Antibody substitutions at the surface of a Bacteroidota HMA domain

The site on this HMA domain-containing protein from Bacteroidota poses a mixed chemical problem. A helix that begins with glycines offers little side chain to grip, while the surface around it carries both acidic and basic groups. An antibody Fv has to fit that shape and compensate for the water it displaces from the charges. All structures here are computed, and every effect on binding comes from a model's assessment of the predicted interface, not from measurement.

The target sequence is: MKTSKFKTNAKCGGCVARIGEKLDKMIPGQQWDIDLTTPERILTVTSDEPDDKIVAAVVDAGYKAEKL

The starting Fv is: VH: EVQLVQSGAEVKKPGESLKISCKGSGYTSNRYYIGWVRQMPGKGLEWMGYIAMSNLGTKYSEKFKVQVTISADKSISTAYLQWSSLKASDTAMYYCARGALESGEVFAYAVWGQGTLVTVSS VL: DIVMTQTPLSLSVTPGQPASISCRSSQSVVDPAGYTELHWYLQKPGQSPQLLIYEVSNRASGVPDRFSGSGSGTDFTLKISRVEAEDVGVYYCMQLLEVPYTFGQGTKVEIK

This is the structural model for those sequences.
């Protein structure tokens, strides 16, 4: 299990919920958070999943993620 | 059923402090935010700020940023709005509202508290 | 800040007649994935606001189908196909895209 951080273009609560839908399917038990109060809108994920799968889930929701 | 219950009406004098509460029930996740909305007598709705219950992050309207503090106690699902020094112009109805960050729930403010009337007069 | 402008600010409607309320945003309220964060609330006399329509056109739970929302970009409309006595109150549009979140000025609907 590792913790990874990504900057995102999430902007609002709706963005968080839509990204969360994709992440919750991939990593049930929800080891993720998006902090909209940061300028980078940081997604923090603690899971066994590779970073590229996490990025793909965010893109599938219609948003962008870049590993920090 | 998701509910927000606010603390009771307050009558205060200018210069006094005040902390009002918004207690939530009927949900199992901390993935939501609580917004505070002011309504001055006979006026429209004004968004003041929010707190995200998952990480306690806050954002404020610039108008209210130095006038109030938004906080929460996650262990009792309660958000707070606080003034260190009330002014007569703070006389208003204050609502809390919940926006979900969970899939399958409405992201807009779908659940509202009953309001807390704050009267500040000498 | 995104300014939300409602017209008219007041409506007096004969029961059973339609009503239409316009809301304009000073800039786009569309998020990066193409979802529009424009919502409508009703505040009945003496009550808390209640969600009526979310994301332009979706009725909240329990909202009668005589209420409908439409629009795109910066121009949005709420329609009541046949106004009933229980529809009296103040209607607000709200954007939830960008902090500070902002309401329109409100449109008071009353029965004549």
């Amino acid at each position: 299990m590792k913790t990874s951080k990504f900057k995102t273009n999430a902007k609002c609560g709706g963005c968080v919920a839509r990204i969360g839908e994709k992440l919750d399917k991939m990593i049930p038990g929800q080891q993720w958070d998006i902090d909209l109060t940061t300028p980078e809108r940081i997604l923090t994920v603690t899971s066994d999943e590779p970073d590229d799968k996490i990025v793909a889930a965010v893109v599938d929701a219609g948003y962008k993620a870049e590993k920090l | 059923e998701v509910q927000l219950v606010q603390s009771g009406a307050e009558v205060k004098k200018p210069g006094e402090s005040l902390k009002i509460s918004c207690k939530g029930s009927g949900y199992t996740s901390n993935r939501y935010y609580i917004g505070w909305v002011r309504q001055m007598p006979g006026k429209g709705l004004e968004w003041m700020g929010y707190i995200a219950m998952s990480n306690l992050g806050t954002k404020y309207s610039e108008k209210f940023k130095v006038q109030v503090t938004i906080s929460a106690d996650k262990s009792i699902s309660t958000a707070y709005l606080q003034w260190s020094s009330l002014k007569a112009s703070d006389t208003a109805m204050y609502y809390c509202a919940r926006g979900a960050l969970e899939s399958g729930e409405v992201f807009a403010y779908a659940v509202w508290g009953q309001g807390t009337l704050v009267t500040v007069s000498s | 800040d995104i300014v939300m402008t409602q017209t008219p600010l007041s409506l007096s409607v004969t029961p059973g007649q339609p009503a239409s309320i316009s809301c304009r945003s000073s800039q786009s309220v569309v998020d990066p994935a193409g979802y529009t964060e424009l919502h409508w609330y009703l505040q009945k006399p003496g009550q808390s606001p209640q969600l009526l329509i979310y994301e332009v056109s979706n009725r909240a739970s329990g909202v009668p189908d005589r209420f409908s929302g439409s629009g795109s970009g910066t121009d949005f409309t709420l329609k009541i196909s046949r106004v009933e006595a229980e529809d009296v109150g103040v209607y607000y549009c709200m954007q939830l895209l960008e902090v500070p979140y902002t309401f329109g000025q409100g449109t008071k609907v009353e029965i004549k």

HC and LC mark the antibody's heavy and light chains, each numbered sequentially rather than by an antibody scheme. Each variant is made from and compared with the reference, the best design so far. Its substitutions carry forward only if it becomes the new reference.

HC F107→N, in CDR-H3, is a predicted gain and becomes the reference. The phenylalanine lies against target G14, A17 and R18, whereas the asparagine settles on G13 and G14 at the start of the helix. A close approach between two acids, HC E102 and target D24, also disappears. A compact polar side chain may suit the exposed backbone at these glycines better than a large ring.

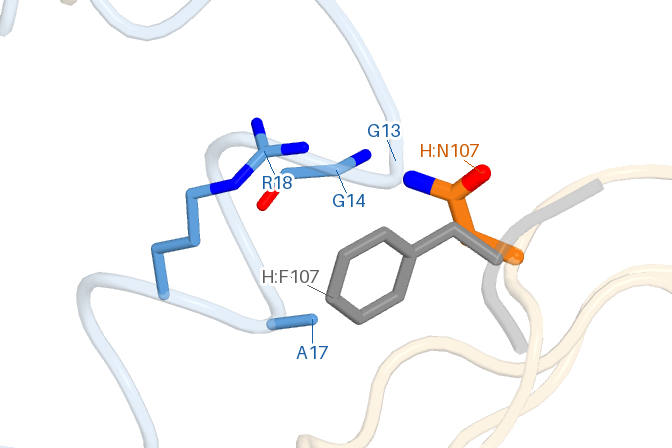
HC F107→N is shown with the old side chain gray, the new one orange, and target G13, G14, A17 and R18 blue. Dashes in these pictures mark polar contacts in a single prediction; the text goes by what most predictions agree on, which may be fewer bonds.

With LC Y35→L in CDR-L1 and LC L97→F in CDR-L3, predicted affinity falls. Both positions keep their target partners, R18 and K11 respectively, and the new leucine also reaches G14. However, LC D31 and LC E55 lose their salt bridges to target R18, and HC E102 again approaches target D24. Poorer charge pairing is a plausible cause, though neither substitution can be singled out.

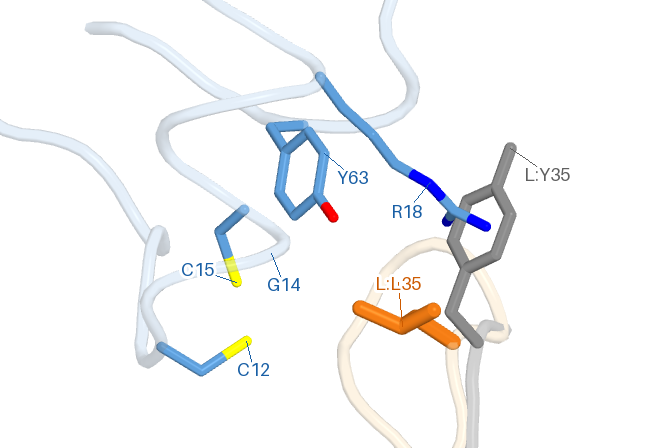
LC Y35→L is shown with target C12, G14, C15, R18 and Y63.

HC Y50→I in CDR-H2, together with LC D31→W in CDR-L1, is predicted to be severely damaging. In the reference, the tyrosine only grazes target L36 and T37, while the aspartate rests against target C15, pairs with R18 and hydrogen-bonds to Y63. The variant cannot be placed reliably on the target, so its contacts are unknown. Replacing the well-connected aspartate with a bulky neutral ring is the likelier cause.

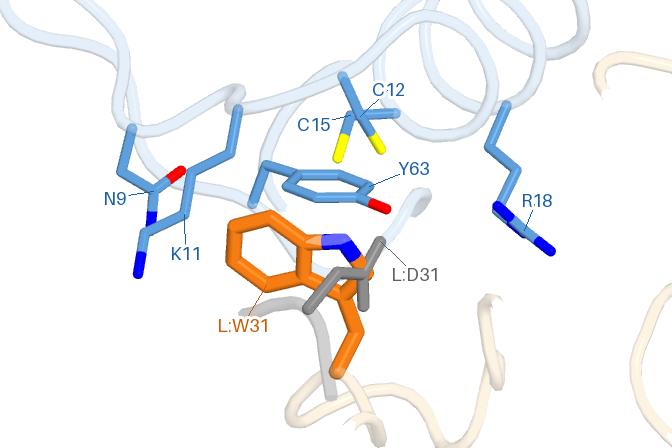
LC D31→W is shown among target N9, K11, C12, C15, R18 and Y63.

The variant with HC S103→T in CDR-H3 and LC P32→V in CDR-L1 is expected to be a weaker binder. Threonine meets target E21 just as serine does. The proline spans target N9, K11 and Y63, but valine retains only Y63. The smaller footprint, or the loss of proline's restraint on the loop, may be responsible.

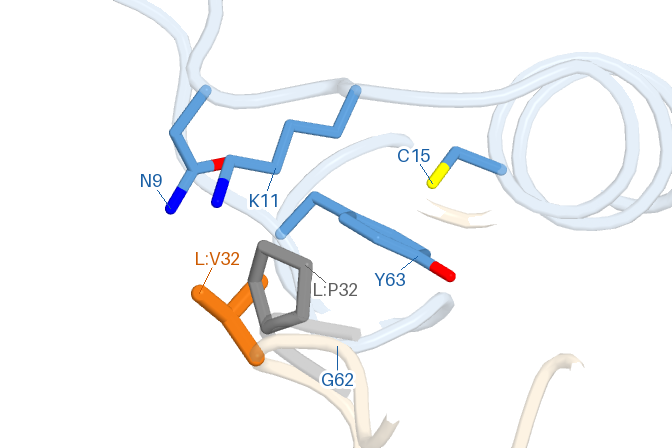
LC P32→V is shown near target N9, K11, G62 and Y63.

HC Y33→W, in CDR-H1, leaves predicted affinity about the same, and the reference stands. Neither ring makes a consistent contact with the target in this setting, so the larger aromatic surface appears to go unused.

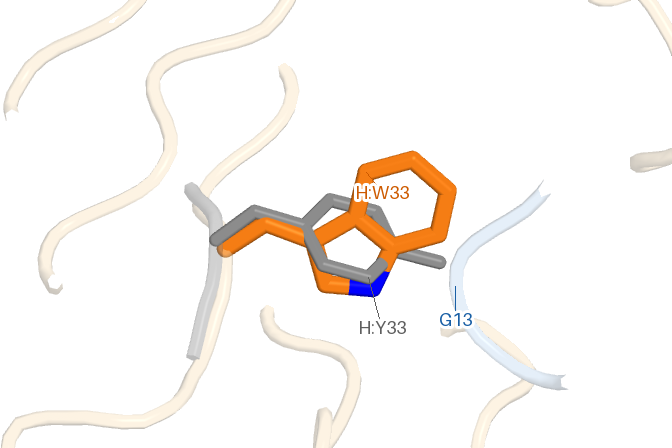
HC Y33→W is shown with target G13.

Combining HC S103→R with LC P32→G brings a large predicted loss. The arginine adds a salt bridge to target E21, but the glycine gives up the proline's contacts with target N9, K11 and Y63 and only brushes G62. Glycine also frees a backbone that proline restrains. Together with the valine variant, this suggests that the proline matters, although both variants also alter HC 103.

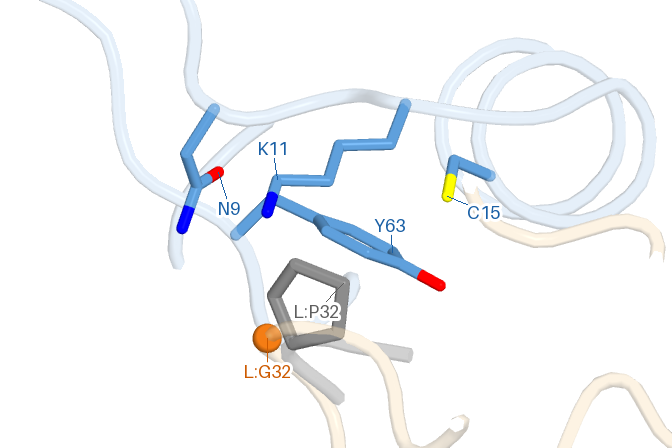
LC P32→G is shown beside target N9, K11, C15 and Y63.

HC S54→Y in CDR-H2, paired with HC N107→V, is predicted to be harmful. The serine's hydrogen bond to target D33 gives way to tyrosine packing there and a hydrogen bond to the backbone of I34. Valine still covers target G13 and G14, without asparagine's polar amide. Elsewhere, HC R31 loses its salt bridge to target D24, and HC N55 its packing against target D33. The cost could come from either site.

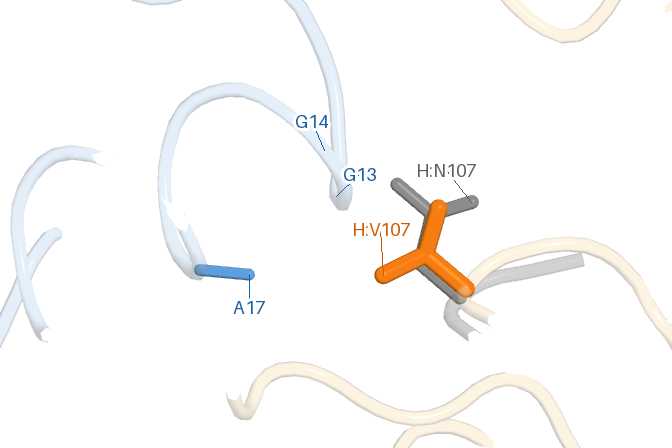
HC N107→V is shown with target G13, G14 and A17.

HC S54→K with HC E102→G, in CDR-H3, is predicted to be tolerated, with no gain to carry forward. The lysine trades serine's hydrogen bond to target D33 for one to the backbone of W32, while lying alongside D33. HC R31 switches its salt bridge from target D24 to D33, and HC 102 only skims target A17 as either residue. These polar contacts seem able to rearrange at little net cost.

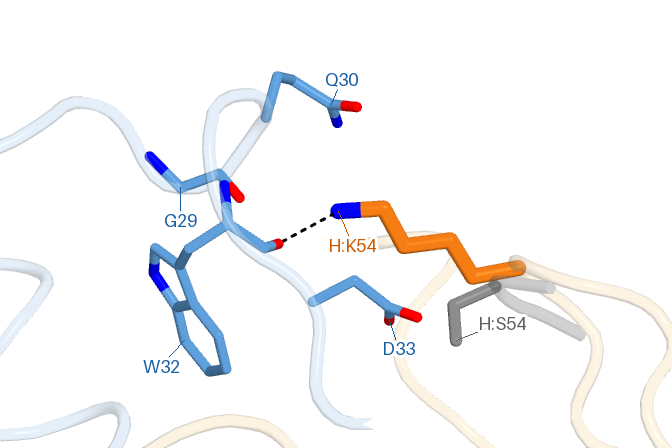
HC S54→K is shown near target G29, Q30, W32 and D33.

For HC K59→H in CDR-H2 plus LC Y35→D, predicted affinity falls. Histidine keeps the lysine's contact with target T37, and aspartate stays against target R18 while adding a salt bridge, so the contacts do not explain the loss. One possibility is that this arginine, already paired with LC D31 and LC E55, benefits more from an aromatic neighbour than from another acid.

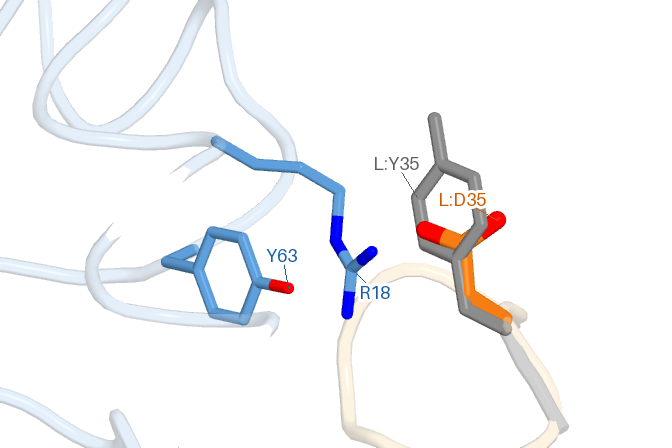
LC Y35→D is shown with target R18 and Y63.

The variant carrying LC D31→W and LC E37→M, both in CDR-L1, is expected to be a much weaker binder. It removes the aspartate that ties target R18 and Y63 to the loop, along with the glutamate that lies against target C12. No dependable binding geometry emerges. Both variants with tryptophan at LC 31 behave this way, which points to that substitution without isolating it.

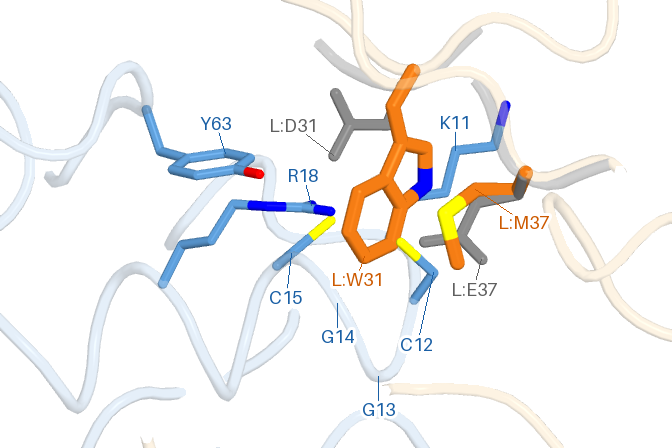
LC D31→W and LC E37→M are laid onto the reference's pose, with target C12, C15, R18 and Y63 among the residues drawn.

LC L96→I and LC E98→Q, in CDR-L3, are predicted to be harmless but no improvement, so the reference stays. Leucine and isoleucine each make only glancing contact with target C12. Glutamine replaces the glutamate's salt bridge to target K11 with a hydrogen bond, suggesting that a neutral polar partner can serve this lysine.

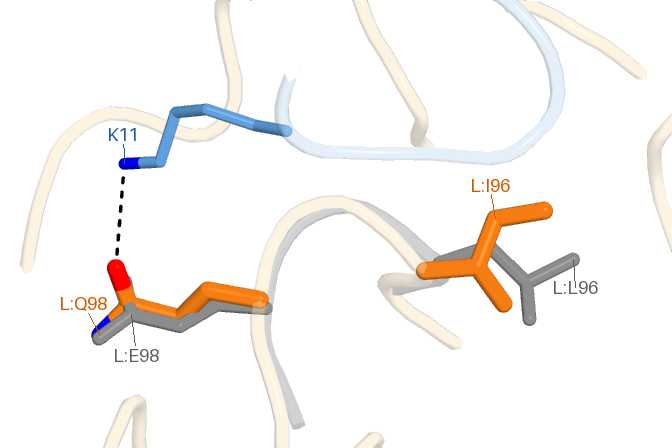
LC E98→Q and LC L96→I are shown with target K11.

With HC G99→M and HC S103→Y, both in CDR-H3, predicted affinity rises, and this variant becomes the reference. Methionine just reaches target G13, where glycine has no lasting contact. Tyrosine keeps the serine's contact with target E21 and extends to A17, one helical turn away, and LC D31 gains contact with target C12. Broader packing may outweigh two apparent costs: HC R31 loses its salt bridge to target D24, and HC E102 moves near that same acid. The gain belongs to the pair.

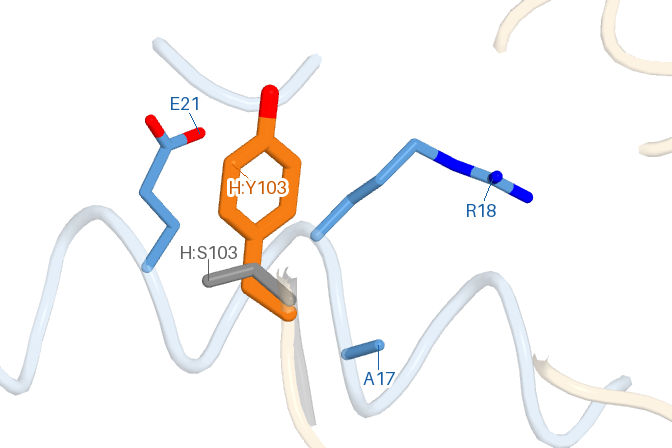
HC S103→Y is shown beside target A17, R18 and E21.

HC Y50→F with HC L101→I, in CDR-H3, makes little difference to predicted affinity and is not kept. Phenylalanine meets target T37 as tyrosine does, so the hydroxyl seems dispensable, and isoleucine covers target G13 and V16 as leucine does. HC R31 regains its salt bridge to target D24 but loses its hydrogen bond to the backbone of W32, perhaps an even trade.

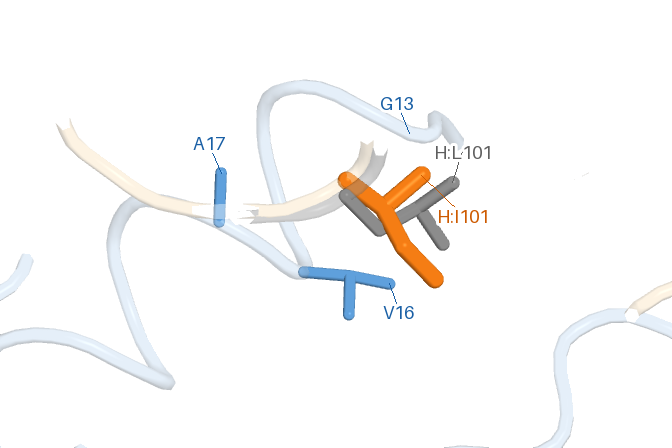
HC L101→I is shown with target G13, V16 and A17.

HC L101→Y and HC E102→W together give a predicted loss. Tyrosine keeps the leucine's contacts with target G13 and V16. Tryptophan removes the repulsion with target D24 but scarcely reaches that residue or A17. HC R31 recovers its salt bridge to target D24 while losing its hydrogen bonds to the backbone of G29 and W32, and LC D31 parts from target C12. Adjacent large rings may shift how the antibody sits.

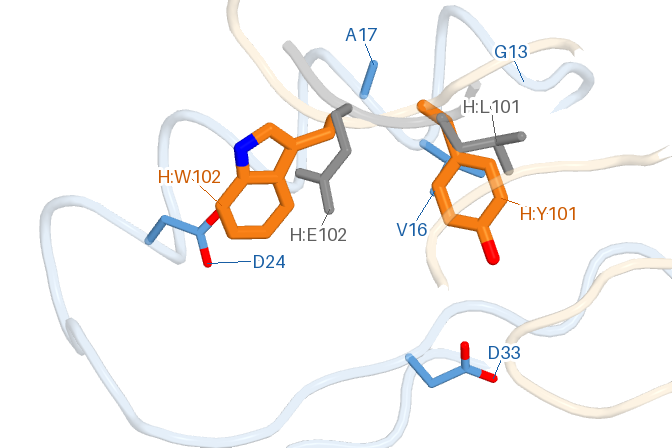
HC L101→Y and HC E102→W are shown near target G13, V16, A17, D24 and D33.

HC N107→H alongside LC E98→T is predicted to be damaging. Histidine keeps the asparagine's contact with target G14 and adds A17, which the starting phenylalanine also touches. Threonine loses the glutamate's salt bridge and hardly reaches target K11. It may be too short to serve that lysine as glutamine can, or a ring may again be a poorer fit at HC 107.

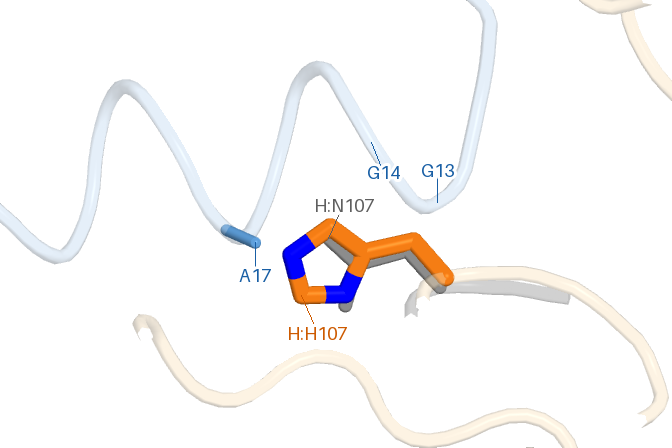
HC N107→H is shown with target G13, G14 and A17.

HC L101→Y plus LC D31→N is expected to give a weaker binder. The tyrosine adds target A17 to the leucine's contacts with G13 and V16. Asparagine, although nearly the shape of aspartate, retains only target C15, losing the salt bridge to R18, the hydrogen bond to Y63 and the packing against C12 and Y63. This suggests that charge matters at LC 31, but the tyrosine appears in another predicted loss and may share the blame.

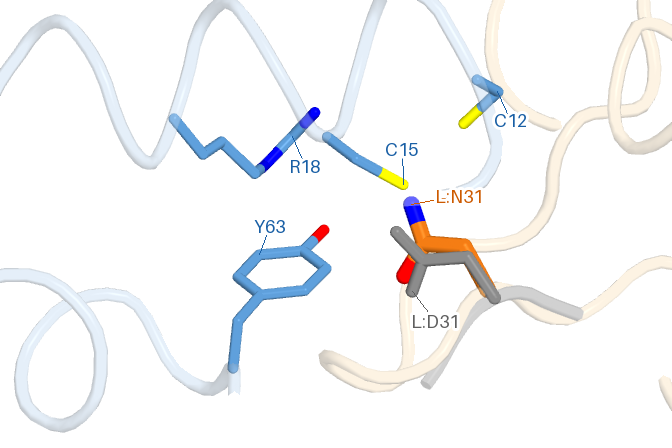
LC D31→N is shown among target C12, C15, R18 and Y63.

HC N30→Q in CDR-H1 and LC P32→L are predicted to be tolerated, leaving the reference unchanged. HC 30 gives up only a marginal contact with target Q30. Leucine loses the proline's contact with target K11 but keeps N9 and Y63, more than valine or glycine retains. Proline is thus apparently replaceable by a nonpolar side chain with enough reach. LC E55 also loses its salt bridge to target R18, without evident net cost.

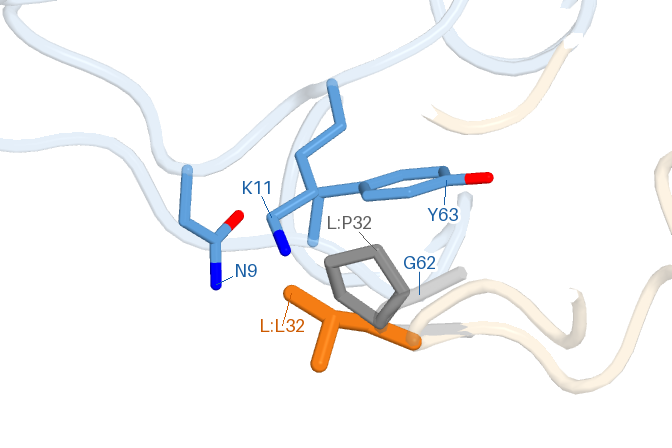
LC P32→L is shown beside target N9, K11, G62 and Y63.

HC Y33→W with LC Y101→H, in CDR-L3, is predicted to be advantageous and becomes the reference. Where tyrosine at HC 33 only grazes target L36, tryptophan lies against both G13 and L36. LC 101 has no consistent target contact as either residue, while LC E98 adds packing against target K11. The same tryptophan makes no predicted difference alone in an earlier reference, so its fit may depend on the intervening CDR-H3 substitutions or on the histidine, which could also help indirectly in its own right.

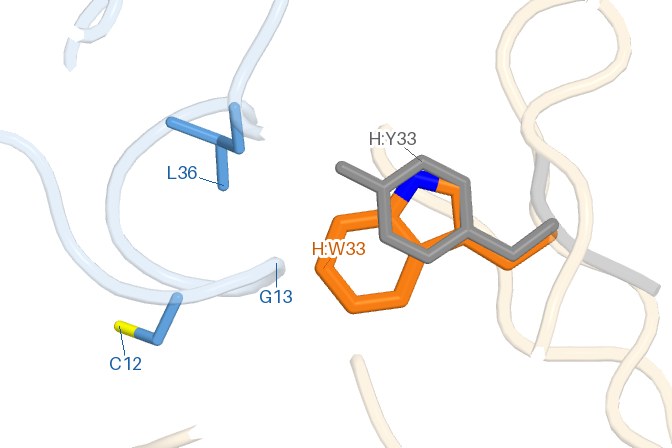
HC Y33→W is shown with target C12, G13 and L36.

This reference is the best design overall and is expected to be a far stronger binder than the start. It carries HC Y33→W, HC G99→M, HC S103→Y, HC F107→N and LC Y101→H.

Its sequence is: VH: EVQLVQSGAEVKKPGESLKISCKGSGYTSNRYWIGWVRQMPGKGLEWMGYIAMSNLGTKYSEKFKVQVTISADKSISTAYLQWSSLKASDTAMYYCARMALEYGEVNAYAVWGQGTLVTVSS VL: DIVMTQTPLSLSVTPGQPASISCRSSQSVVDPAGYTELHWYLQKPGQSPQLLIYEVSNRASGVPDRFSGSGSGTDFTLKISRVEAEDVGVYYCMQLLEVPHTFGQGTKVEIK

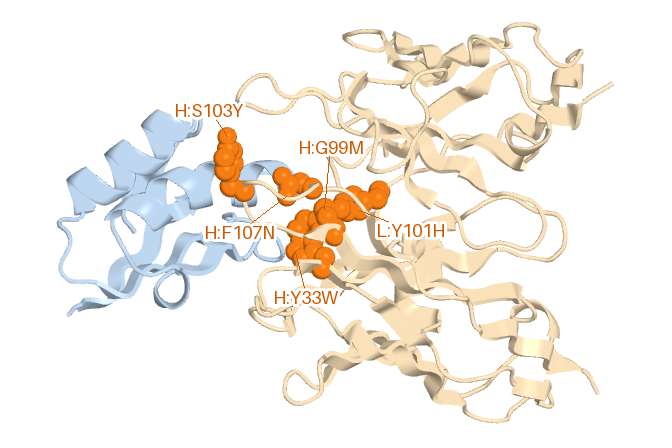
The whole final complex is shown with the target pale blue, the binder pale orange, and the side chains that differ from the start as orange spheres.

On the light chain, the predictions favor a small acid at LC 31, where it pairs with target R18, hydrogen-bonds to Y63 and fits against C12 and C15. Around it they favor tyrosine at LC 35 against target R18, proline or leucine at LC 32 across target N9 and Y63, and glutamate or glutamine at LC 98 to reach target K11.

On the heavy chain, they favor side chains matched to the contours of the helix: compact asparagine at HC 107 over target G14, leucine or isoleucine at HC 101 against target G13 and V16, and tyrosine at HC 103 by target E21, accompanied by methionine at HC 99. In that setting, and with histidine at LC 101, tryptophan at HC 33 spans target G13 and L36. HC R31, S54 and N55 supply hydrogen bonds around target W32 and D33, where some rearrangement is tolerated.

The predictions weigh most heavily against variants with tryptophan at LC 31 or with glycine at LC 32 alongside arginine at HC 103. They also disfavor those that neutralize LC 31, replace LC Y35, shorten LC 98, or put a ring at HC 101 or HC 107. Most of this evidence comes from paired substitutions, so individual assignments remain inferences. An added salt bridge does not ensure a predicted gain, and the favored variants refine the fit along the helix while preserving the polar network around target R18.